A surface that mixes greasy side chains with charged ones poses an awkward problem: a binder has to cover the hydrophobic patches while finding partners for the polar groups it takes away from water. This site on archaeal translation initiation factor 1A offered that mixture, spread mostly over helices and loops, and the binder was an antibody Fv.

Target sequence: MVKKPRVPQQTEFKVRLPNRNENEMFALAIQLMGATQIKAQCEDGKERMCRIKGTMKKKVWIRAGDVLIIRLWDWQKDRADIIWRYFGTQSEHLKRNGYLNNLPV

Starting design: VH: QVQLQQSGPELVKPGASVKMSCKASGYTFTSYNMGWVKQRTGQGLEWIGEISPEEGFTYYNEKFKDKATLTADKSSNTAYMQLSSLTSEDSAVYFCARAARGKAYLLEYWGQGTTVTVSS VL: DIELTQSPASLSASVGETVTITCRASGNVNNRLAWYQQKQGKSPQLLVYKASNLADGVPSRFSGSGSGTQYSLKINSLQPEDFGSYYCQHTFSSYPPTFGGGTKLEIK

Here is the predicted structure of the unmutated complex.
Amino acid sequence: MVKKPRVPQQTEFKVRLPNRNENEMFALAIQLMGATQIKAQCEDGKERMCRIKGTMKKKVWIRAGDVLIIRLWDWQKDRADIIWRYFGTQSEHLKRNGYLNNLPV
Amino acid sequence: QVQLQQSGPELVKPGASVKMSCKASGYTFTSYNMGWVKQRTGQGLEWIGEISPEEGFTYYNEKFKDKATLTADKSSNTAYMQLSSLTSEDSAVYFCARAARGKAYLLEYWGQGTTVTVSS
Amino acid sequence: DIELTQSPASLSASVGETVTITCRASGNVNNRLAWYQQKQGKSPQLLVYKASNLADGVPSRFSGSGSGTQYSLKINSLQPEDFGSYYCQHTFSSYPPTFGGGTKLEIK
């Protein structure tokens, strides 16, 4: 069986940054808290329980140590939704280039 | 030593696109991100985005994500920015600038700027 | 976005005077603040990074200070080559970098 070469995803090259106007920030996944929530260390120094939406659970596998973008809830800023998970190559690039200096990475 | 030579001024019509260049010399091109900054008269400076020439990773200010496209050619040590769907609000001087290694967004060395004029 | 408010917008001073330019951030930028000088008709040049570190080749008469949301650039003993515009920039990694509106320094 011939193994096909891995083709990079186009989204792997355009690196999404948090949008402050949408109350987004970087976060580090610390611990899975059941099927729908992740405890995360957030860029502002706070820990938060962050919701994994159903559509994201089907498409994205999140593990402790993953770098995320979270979006704070409008009505409850101590909670957030996870809206993005970086691939390993992207998160290493972000770390190397000083984008993650406010996280314990 | 470090030099960033930008392409010449552009006079363009609304709705068109323009692609400008930034040729680097005096350093290892692939070792530093290249940033892009917009300066309109009386409006100050706006960060557009950055590109990592080694990996091809791009970072955009959300304001410009549908306006600007950043690319780089490692063989010619040249970074490019394309602006699409031009309007009068895009008339400005555009700078390329080499970012500091390991210090996101800090712009150490600047090109001379490319003036874009969008005539109505 | 973090908004940077510079003051004053313009300023005239004589050679030999000491001037101070301020930059107020709408949120804590944790000393991730840079200063640039732009002489008329030219590109910006980096003066200060991380609030107080002088970039290479910058004369010691320039100094940066501040923390949190309040930052200053001080120019001791102004020289004729110091006139131009000065911009602060935050470099906080979680936000797109933004620039202050600028301070135009004119030498009398």

All structures and all gains or losses in binding were computed, and none was checked by experiment. H: and L: mark the antibody's heavy and light chains, residues without a prefix belong to the target, and numbering runs sequentially along each chain. Each step was made from the current lead, initially the starting design.

Let's talk about L:serine 93 to lysine with L:tyrosine 95 to phenylalanine, both in CDR-L3. The serine lay against Tyr99 and hydrogen-bonded to its backbone, while the tyrosine rested on Arg20. The pair was predicted to hurt binding and was dropped. L:Phe95 settled against Leu17, Phe26 and Tyr99, but L:Lys93 made only glancing contacts, and H:Glu50 also lost its hydrogen bond to Tyr99. Losing those bonds to Tyr99 may have outweighed the new packing.

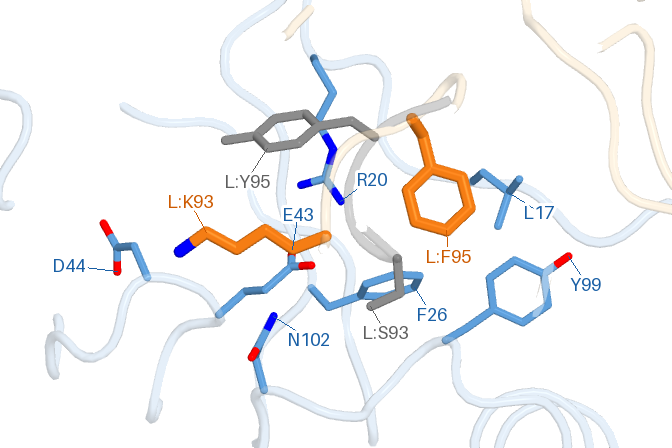
L:serine 93 to lysine and L:tyrosine 95 to phenylalanine, with old side chains gray, new ones orange, and target residues including Arg20 and Tyr99 blue. The close-ups each come from a single predicted structure, whose polar contacts are dashed; only those that persist from model to model count as bonds in the text.

Next came H:serine 52 to tyrosine, in CDR-H2, with L:serine 94 to histidine. The first serine grazed His93, and the second hydrogen-bonded to Glu43. With both substitutions made, predicted binding went down, and the lead stood. No reliable pose emerged, though either ring may have been too large for a serine's place.

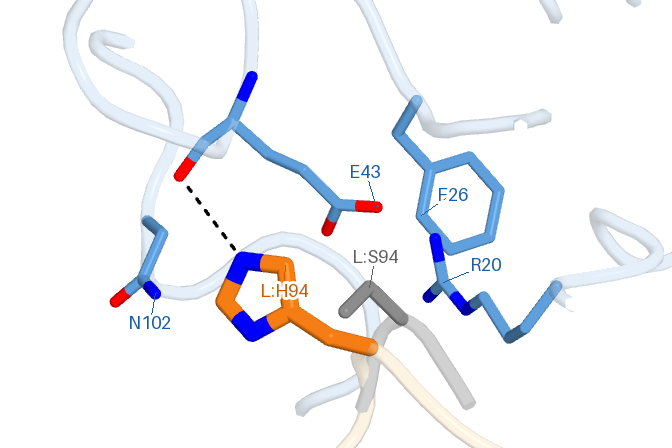
L:serine 94 to histidine, near Arg20, Phe26 and Glu43.

L:serine 93 to glycine removed the side chain that bonded to the Tyr99 backbone. This variant's computed binding was on par with the current lead's, and it was not kept. The glycine only brushed Phe26, Gly98 and Tyr99, but L:Tyr95 gained a hydrogen bond to the Glu24 backbone, perhaps offsetting the loss.

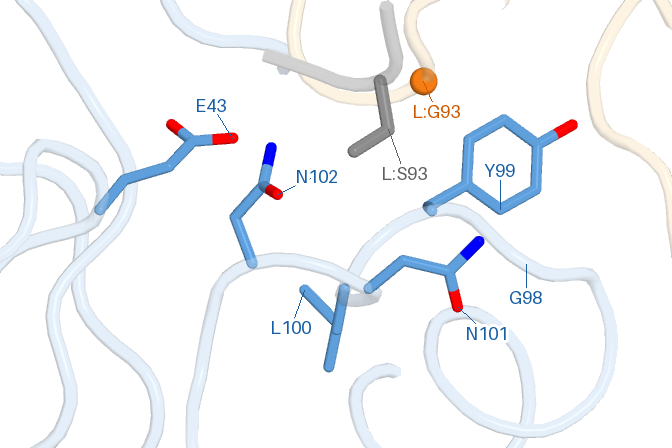
L:serine 93 to glycine, near Glu43, Gly98 and Tyr99.

H:glutamate 55 to tyrosine was paired with H:tyrosine 59 to tryptophan in CDR-H2. Both old residues hydrogen-bonded to His93; the glutamate also formed a salt bridge with Arg96, and the tyrosine nestled among Val15, Leu17, Leu94 and Tyr99. Given these substitutions, the model expected greatly diminished binding, and both were discarded. The pose was uncertain, leaving lost charge pairing and crowding as possible causes.

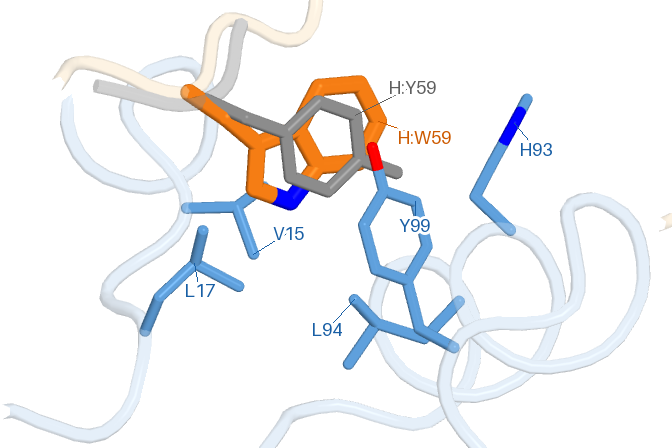
H:tyrosine 59 to tryptophan, near Val15, His93 and Tyr99.

H:tyrosine 59 to arginine and L:tyrosine 95 to tryptophan replaced the rings facing the Val15 patch and Arg20, respectively. For this variant, expected binding was far weaker than the current lead's, so it was set aside. It could not be placed with confidence. Burying a charge among hydrophobic residues is usually costly, but the tryptophan may have contributed too.

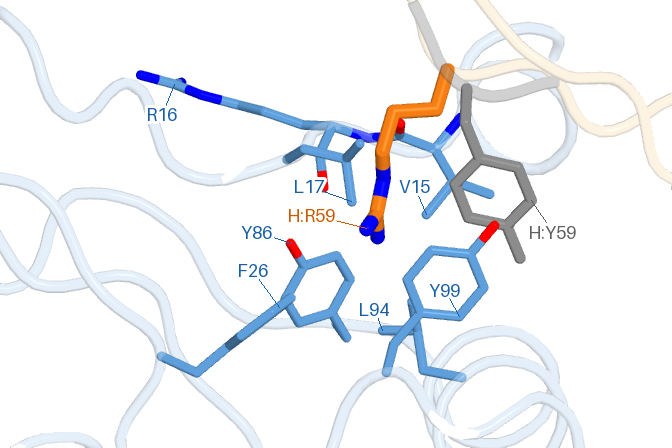
H:tyrosine 59 to arginine, overlaid on the earlier design's pose near Val15, Leu17 and Tyr99.

H:phenylalanine 57 to tyrosine came with L:serine 94 to leucine. The CDR-H2 phenylalanine touched Glu12, Phe13, Val15, Thr89, Gln90 and His93, while the serine bonded to Glu43. So altered, the binder was predicted to bind much less readily, and the lead stayed. With no dependable structure, an ill-fitting new hydroxyl and the lost serine hydroxyl both remained suspects.

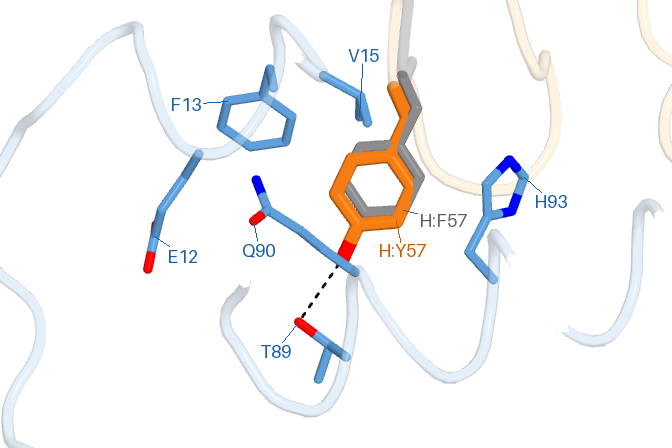
H:phenylalanine 57 to tyrosine, near Phe13, Gln90 and His93.

Let's turn to H:tyrosine 59 to glutamine, which replaced the ring between Val15 and His93 with a slimmer polar side chain. It left predicted binding about the same and was not adopted. Glutamine lost Leu94 but kept the other contacts and added a hydrogen bond to Tyr99, suggesting that an aromatic ring was dispensable here.

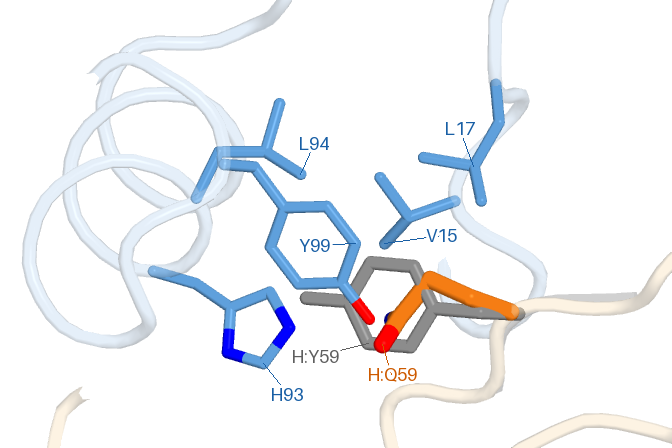
H:tyrosine 59 to glutamine, near Leu17, His93 and Tyr99.

H:phenylalanine 57 to isoleucine put a branched side chain where the ring had lain between the helices bearing Phe13 and His93. With this substitution, modelled binding went down, and phenylalanine stayed. The geometry was unresolved, but hydrophobicity alone seemed not to replace a broad, flat ring.

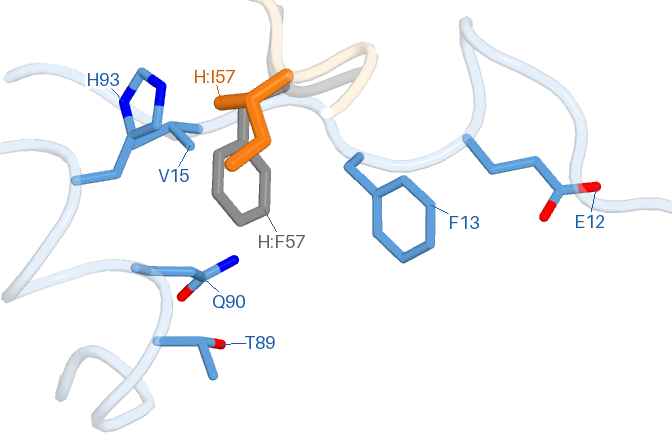
H:phenylalanine 57 to isoleucine, near Phe13, Val15 and His93.

H:serine 52 to arginine enlarged a residue that had only skimmed His93. The variant's predicted binding was far weaker than the current lead's, and it was dropped. No trustworthy pose was found. As with the earlier tyrosine, there may have been too little room.

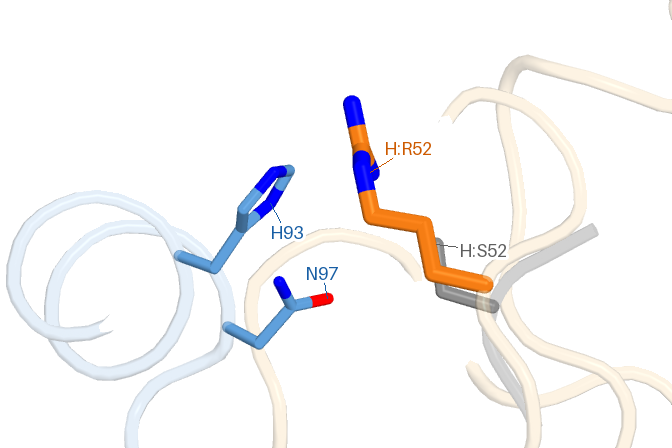
H:serine 52 to arginine, near His93 and Asn97.

H:tyrosine 59 to alanine was combined with H:alanine 104 to glycine. The tyrosine covered the Val15 patch, while the CDR-H3 alanine touched Gly98 and Tyr99 and shared a backbone hydrogen bond with Asn97. Given both truncations, the model expected sharply diminished binding, and neither was kept. The pose was unclear; lost packing or a floppier loop could have been responsible.

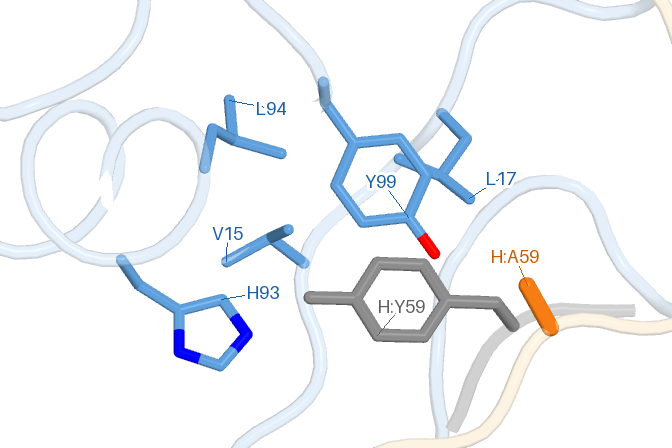
H:tyrosine 59 to alanine, near Val15, Leu17 and Leu94.

H:phenylalanine 57 to glutamine traded the ring against Phe13, Val15 and His93 for an amide. Here, expected binding was far weaker than that of the current lead, which stood. Although no convincing pose resulted, the steeper fall than with isoleucine suggested that this position needed hydrophobicity as well as shape.

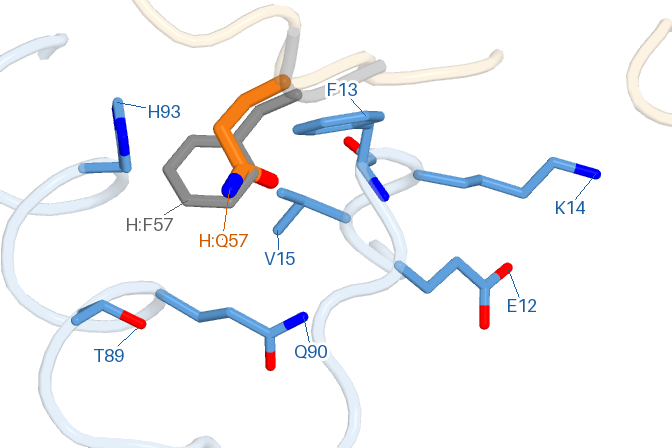
H:phenylalanine 57 to glutamine, near Phe13, Thr89 and His93.

H:glutamate 50 to proline, in CDR-H2, came with L:tyrosine 95 to valine. The glutamate hydrogen-bonded to Tyr99, and the tyrosine leaned on Arg20. The binder was now predicted to bind less readily, and the pair was rejected. Its placement was uncertain. Proline could not supply that side-chain bond and may have strained the backbone, but its effect was not isolated.

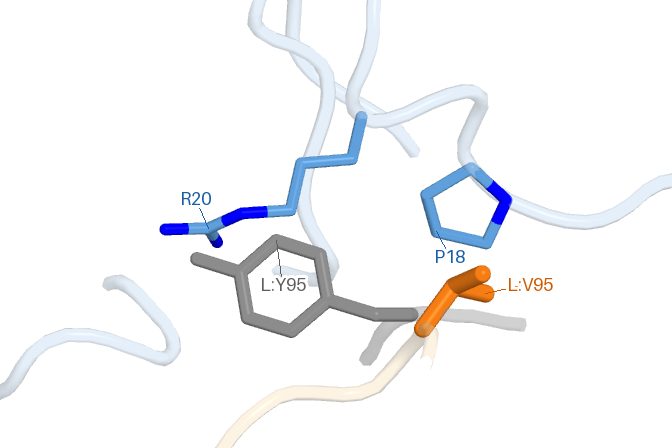
L:tyrosine 95 to valine, near Pro18 and Arg20.

Let's consider H:tyrosine 59 to isoleucine, at the residue that covered the hydrophobic patch and bonded to His93. It was predicted to help binding, and this variant became the current lead. Isoleucine kept Val15, Leu17 and Tyr99 while giving up His93 and Leu94. A compact hydrocarbon apparently suited the patch better than tyrosine or glutamine, even without their hydrogen bonds.

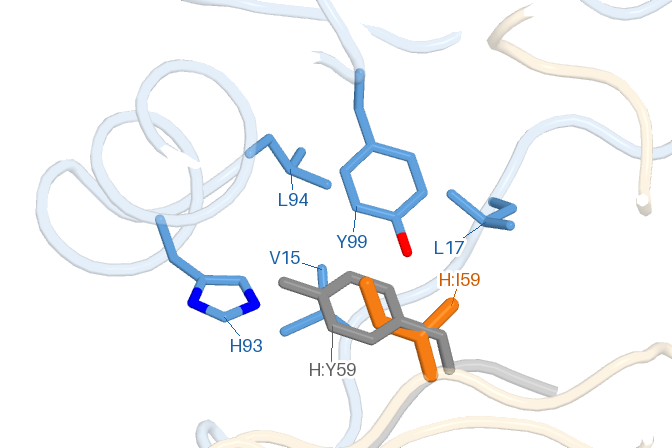
H:tyrosine 59 to isoleucine, near Val15, Leu17 and Tyr99.

L:serine 93 to glycine and L:tyrosine 95 to glycine removed side chains resting on Tyr99 and Arg20, respectively. With both made, computed binding went up, and they were carried forward. The glycines touched the target only lightly, but L:Ile2 now met Arg20 and the L:Asp1 backbone bonded to Asn21. A trimmer, more flexible loop may have let its neighbors approach.

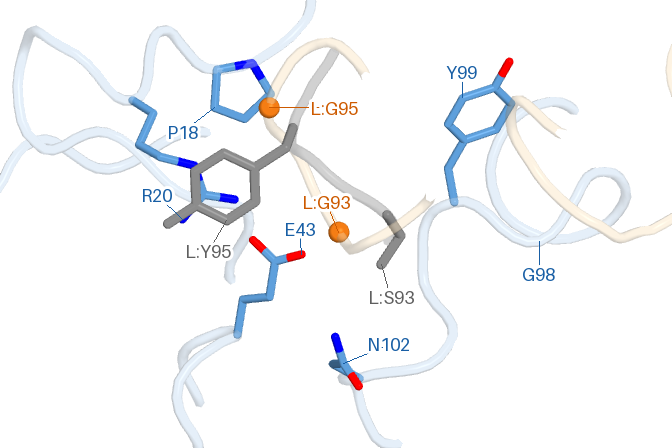
L:serine 93 to glycine and L:tyrosine 95 to glycine, near Pro18, Arg20 and Tyr99.

L:phenylalanine 92 to isoleucine changed a CDR-L3 residue in faint contact with Arg20 and Asn102. This variant's modelled binding was stronger than the current lead's, so it took over. Isoleucine merely grazed Arg20 and Glu43, but the L:Gly95 backbone gained a hydrogen bond to Arg20. The benefit was probably indirect, through the way the loop settled.

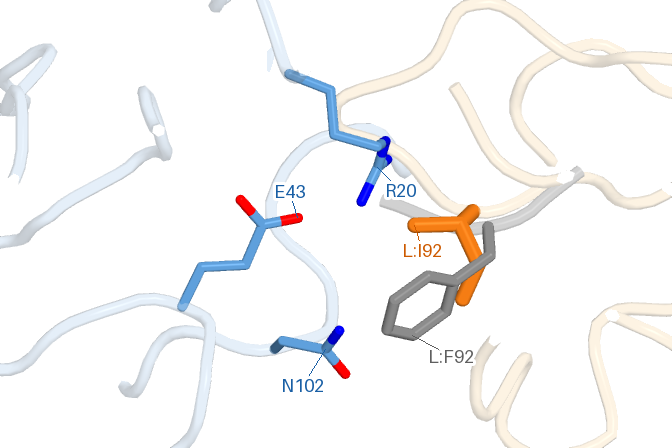
L:phenylalanine 92 to isoleucine, near Arg20, Glu43 and Asn102.

H:tyrosine 105 to phenylalanine took the hydroxyl off a CDR-H3 ring lying against Tyr99. Given this substitution, the model expected diminished binding, and tyrosine was retained. The ring still met Tyr99, while L:Ser94 shifted its packing from Pro18 to Glu43 and L:Gly95 lost its bond to Arg20. That loss may have mattered, though the contacts did not explain the hydroxyl's role.

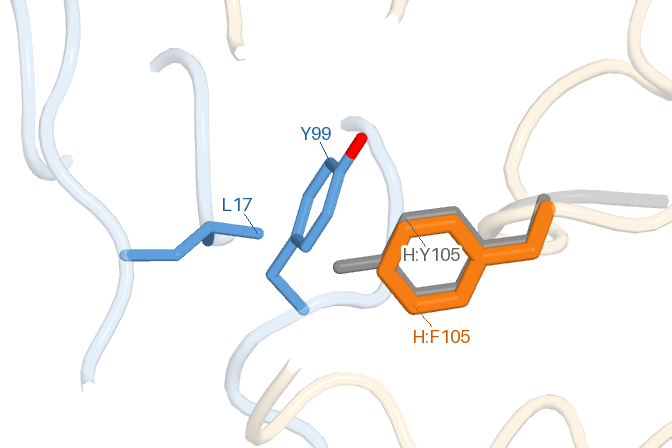
H:tyrosine 105 to phenylalanine, near Leu17 and Tyr99.

L:arginine 32 to lysine altered a CDR-L1 residue that just reached Asn101. For this variant, expected binding was on par with the current lead's, and arginine stayed. Lysine made the same slight contact and kept the charge, so the target presumably saw little difference.

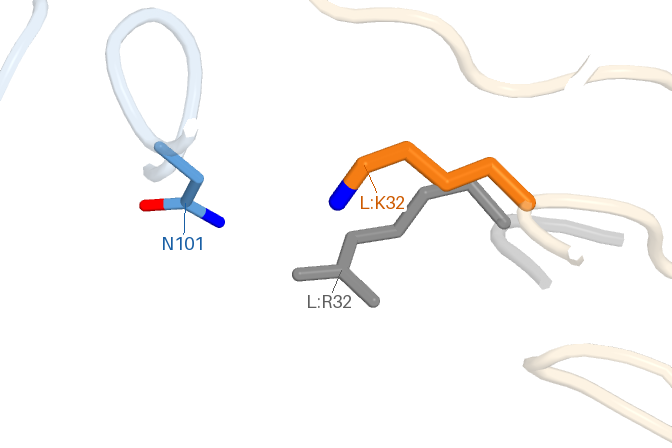
L:arginine 32 to lysine, near Asn101.

L:glycine 93 to serine restored the original residue where glycine skirted Leu17, Phe26, Gly98 and Tyr99. The binder was then predicted to bind less readily, so glycine remained. Serine bonded to Glu43 and the Tyr99 backbone, and H:Tyr105 reached Leu17, but L:Ser94 and L:Gly95 lost their bonds to Arg20, and L:Ser94 left Phe26. Since glycine had been neutral in the starting design, its value seemed to depend on the surrounding substitutions.

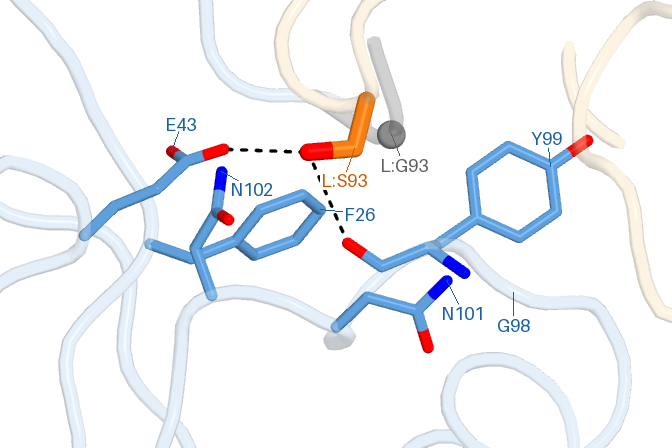
L:glycine 93 to serine, near Phe26, Glu43 and Tyr99.

The best design combined H:tyrosine 59 to isoleucine, L:phenylalanine 92 to isoleucine, L:serine 93 to glycine and L:tyrosine 95 to glycine. Its predicted binding was far better than the starting design's, with a confidently modelled interface.

Final design: VH: QVQLQQSGPELVKPGASVKMSCKASGYTFTSYNMGWVKQRTGQGLEWIGEISPEEGFTIYNEKFKDKATLTADKSSNTAYMQLSSLTSEDSAVYFCARAARGKAYLLEYWGQGTTVTVSS VL: DIELTQSPASLSASVGETVTITCRASGNVNNRLAWYQQKQGKSPQLLVYKASNLADGVPSRFSGSGSGTQYSLKINSLQPEDFGSYYCQHTIGSGPPTFGGGTKLEIK

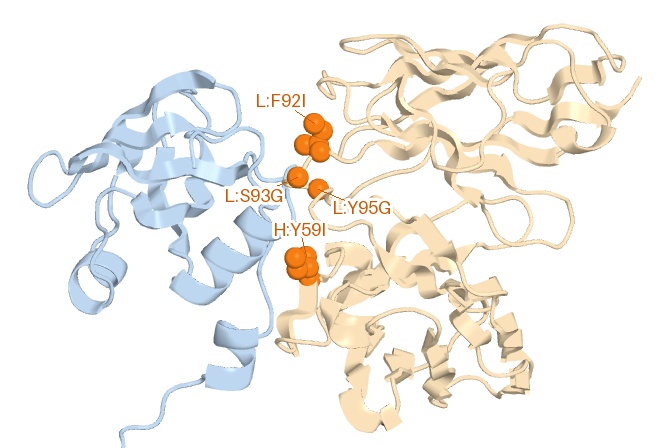
The whole final complex, with the target pale blue, the binder pale orange and side chains that differ from the start as orange spheres.

For this target, the predictions favored a hydrophobic anchor in CDR-H2: phenylalanine at H:57, between Phe13 and His93, and a compact isoleucine at H:59, against Val15, Leu17 and Tyr99. Around it, the best model paired H:Glu50 with Tyr99 and H:Glu55 with His93 and Arg96, with backbone bonds from H:Thr58 to Phe13 and Val15 and from H:Ala104 to Asn97, though none of these was tested alone. Tyrosine was preferred to phenylalanine at H:105.

In CDR-L3, the predictions favored isoleucine at L:92 and glycines at L:93 and L:95, apparently allowing L:Ser94 to bond to Arg20 and Glu43 and the loop backbone to reach Arg20. They argued against bulk at H:52, losing the ring at H:57, and adding local hydrogen bonds at the expense of the loop's hold on Arg20.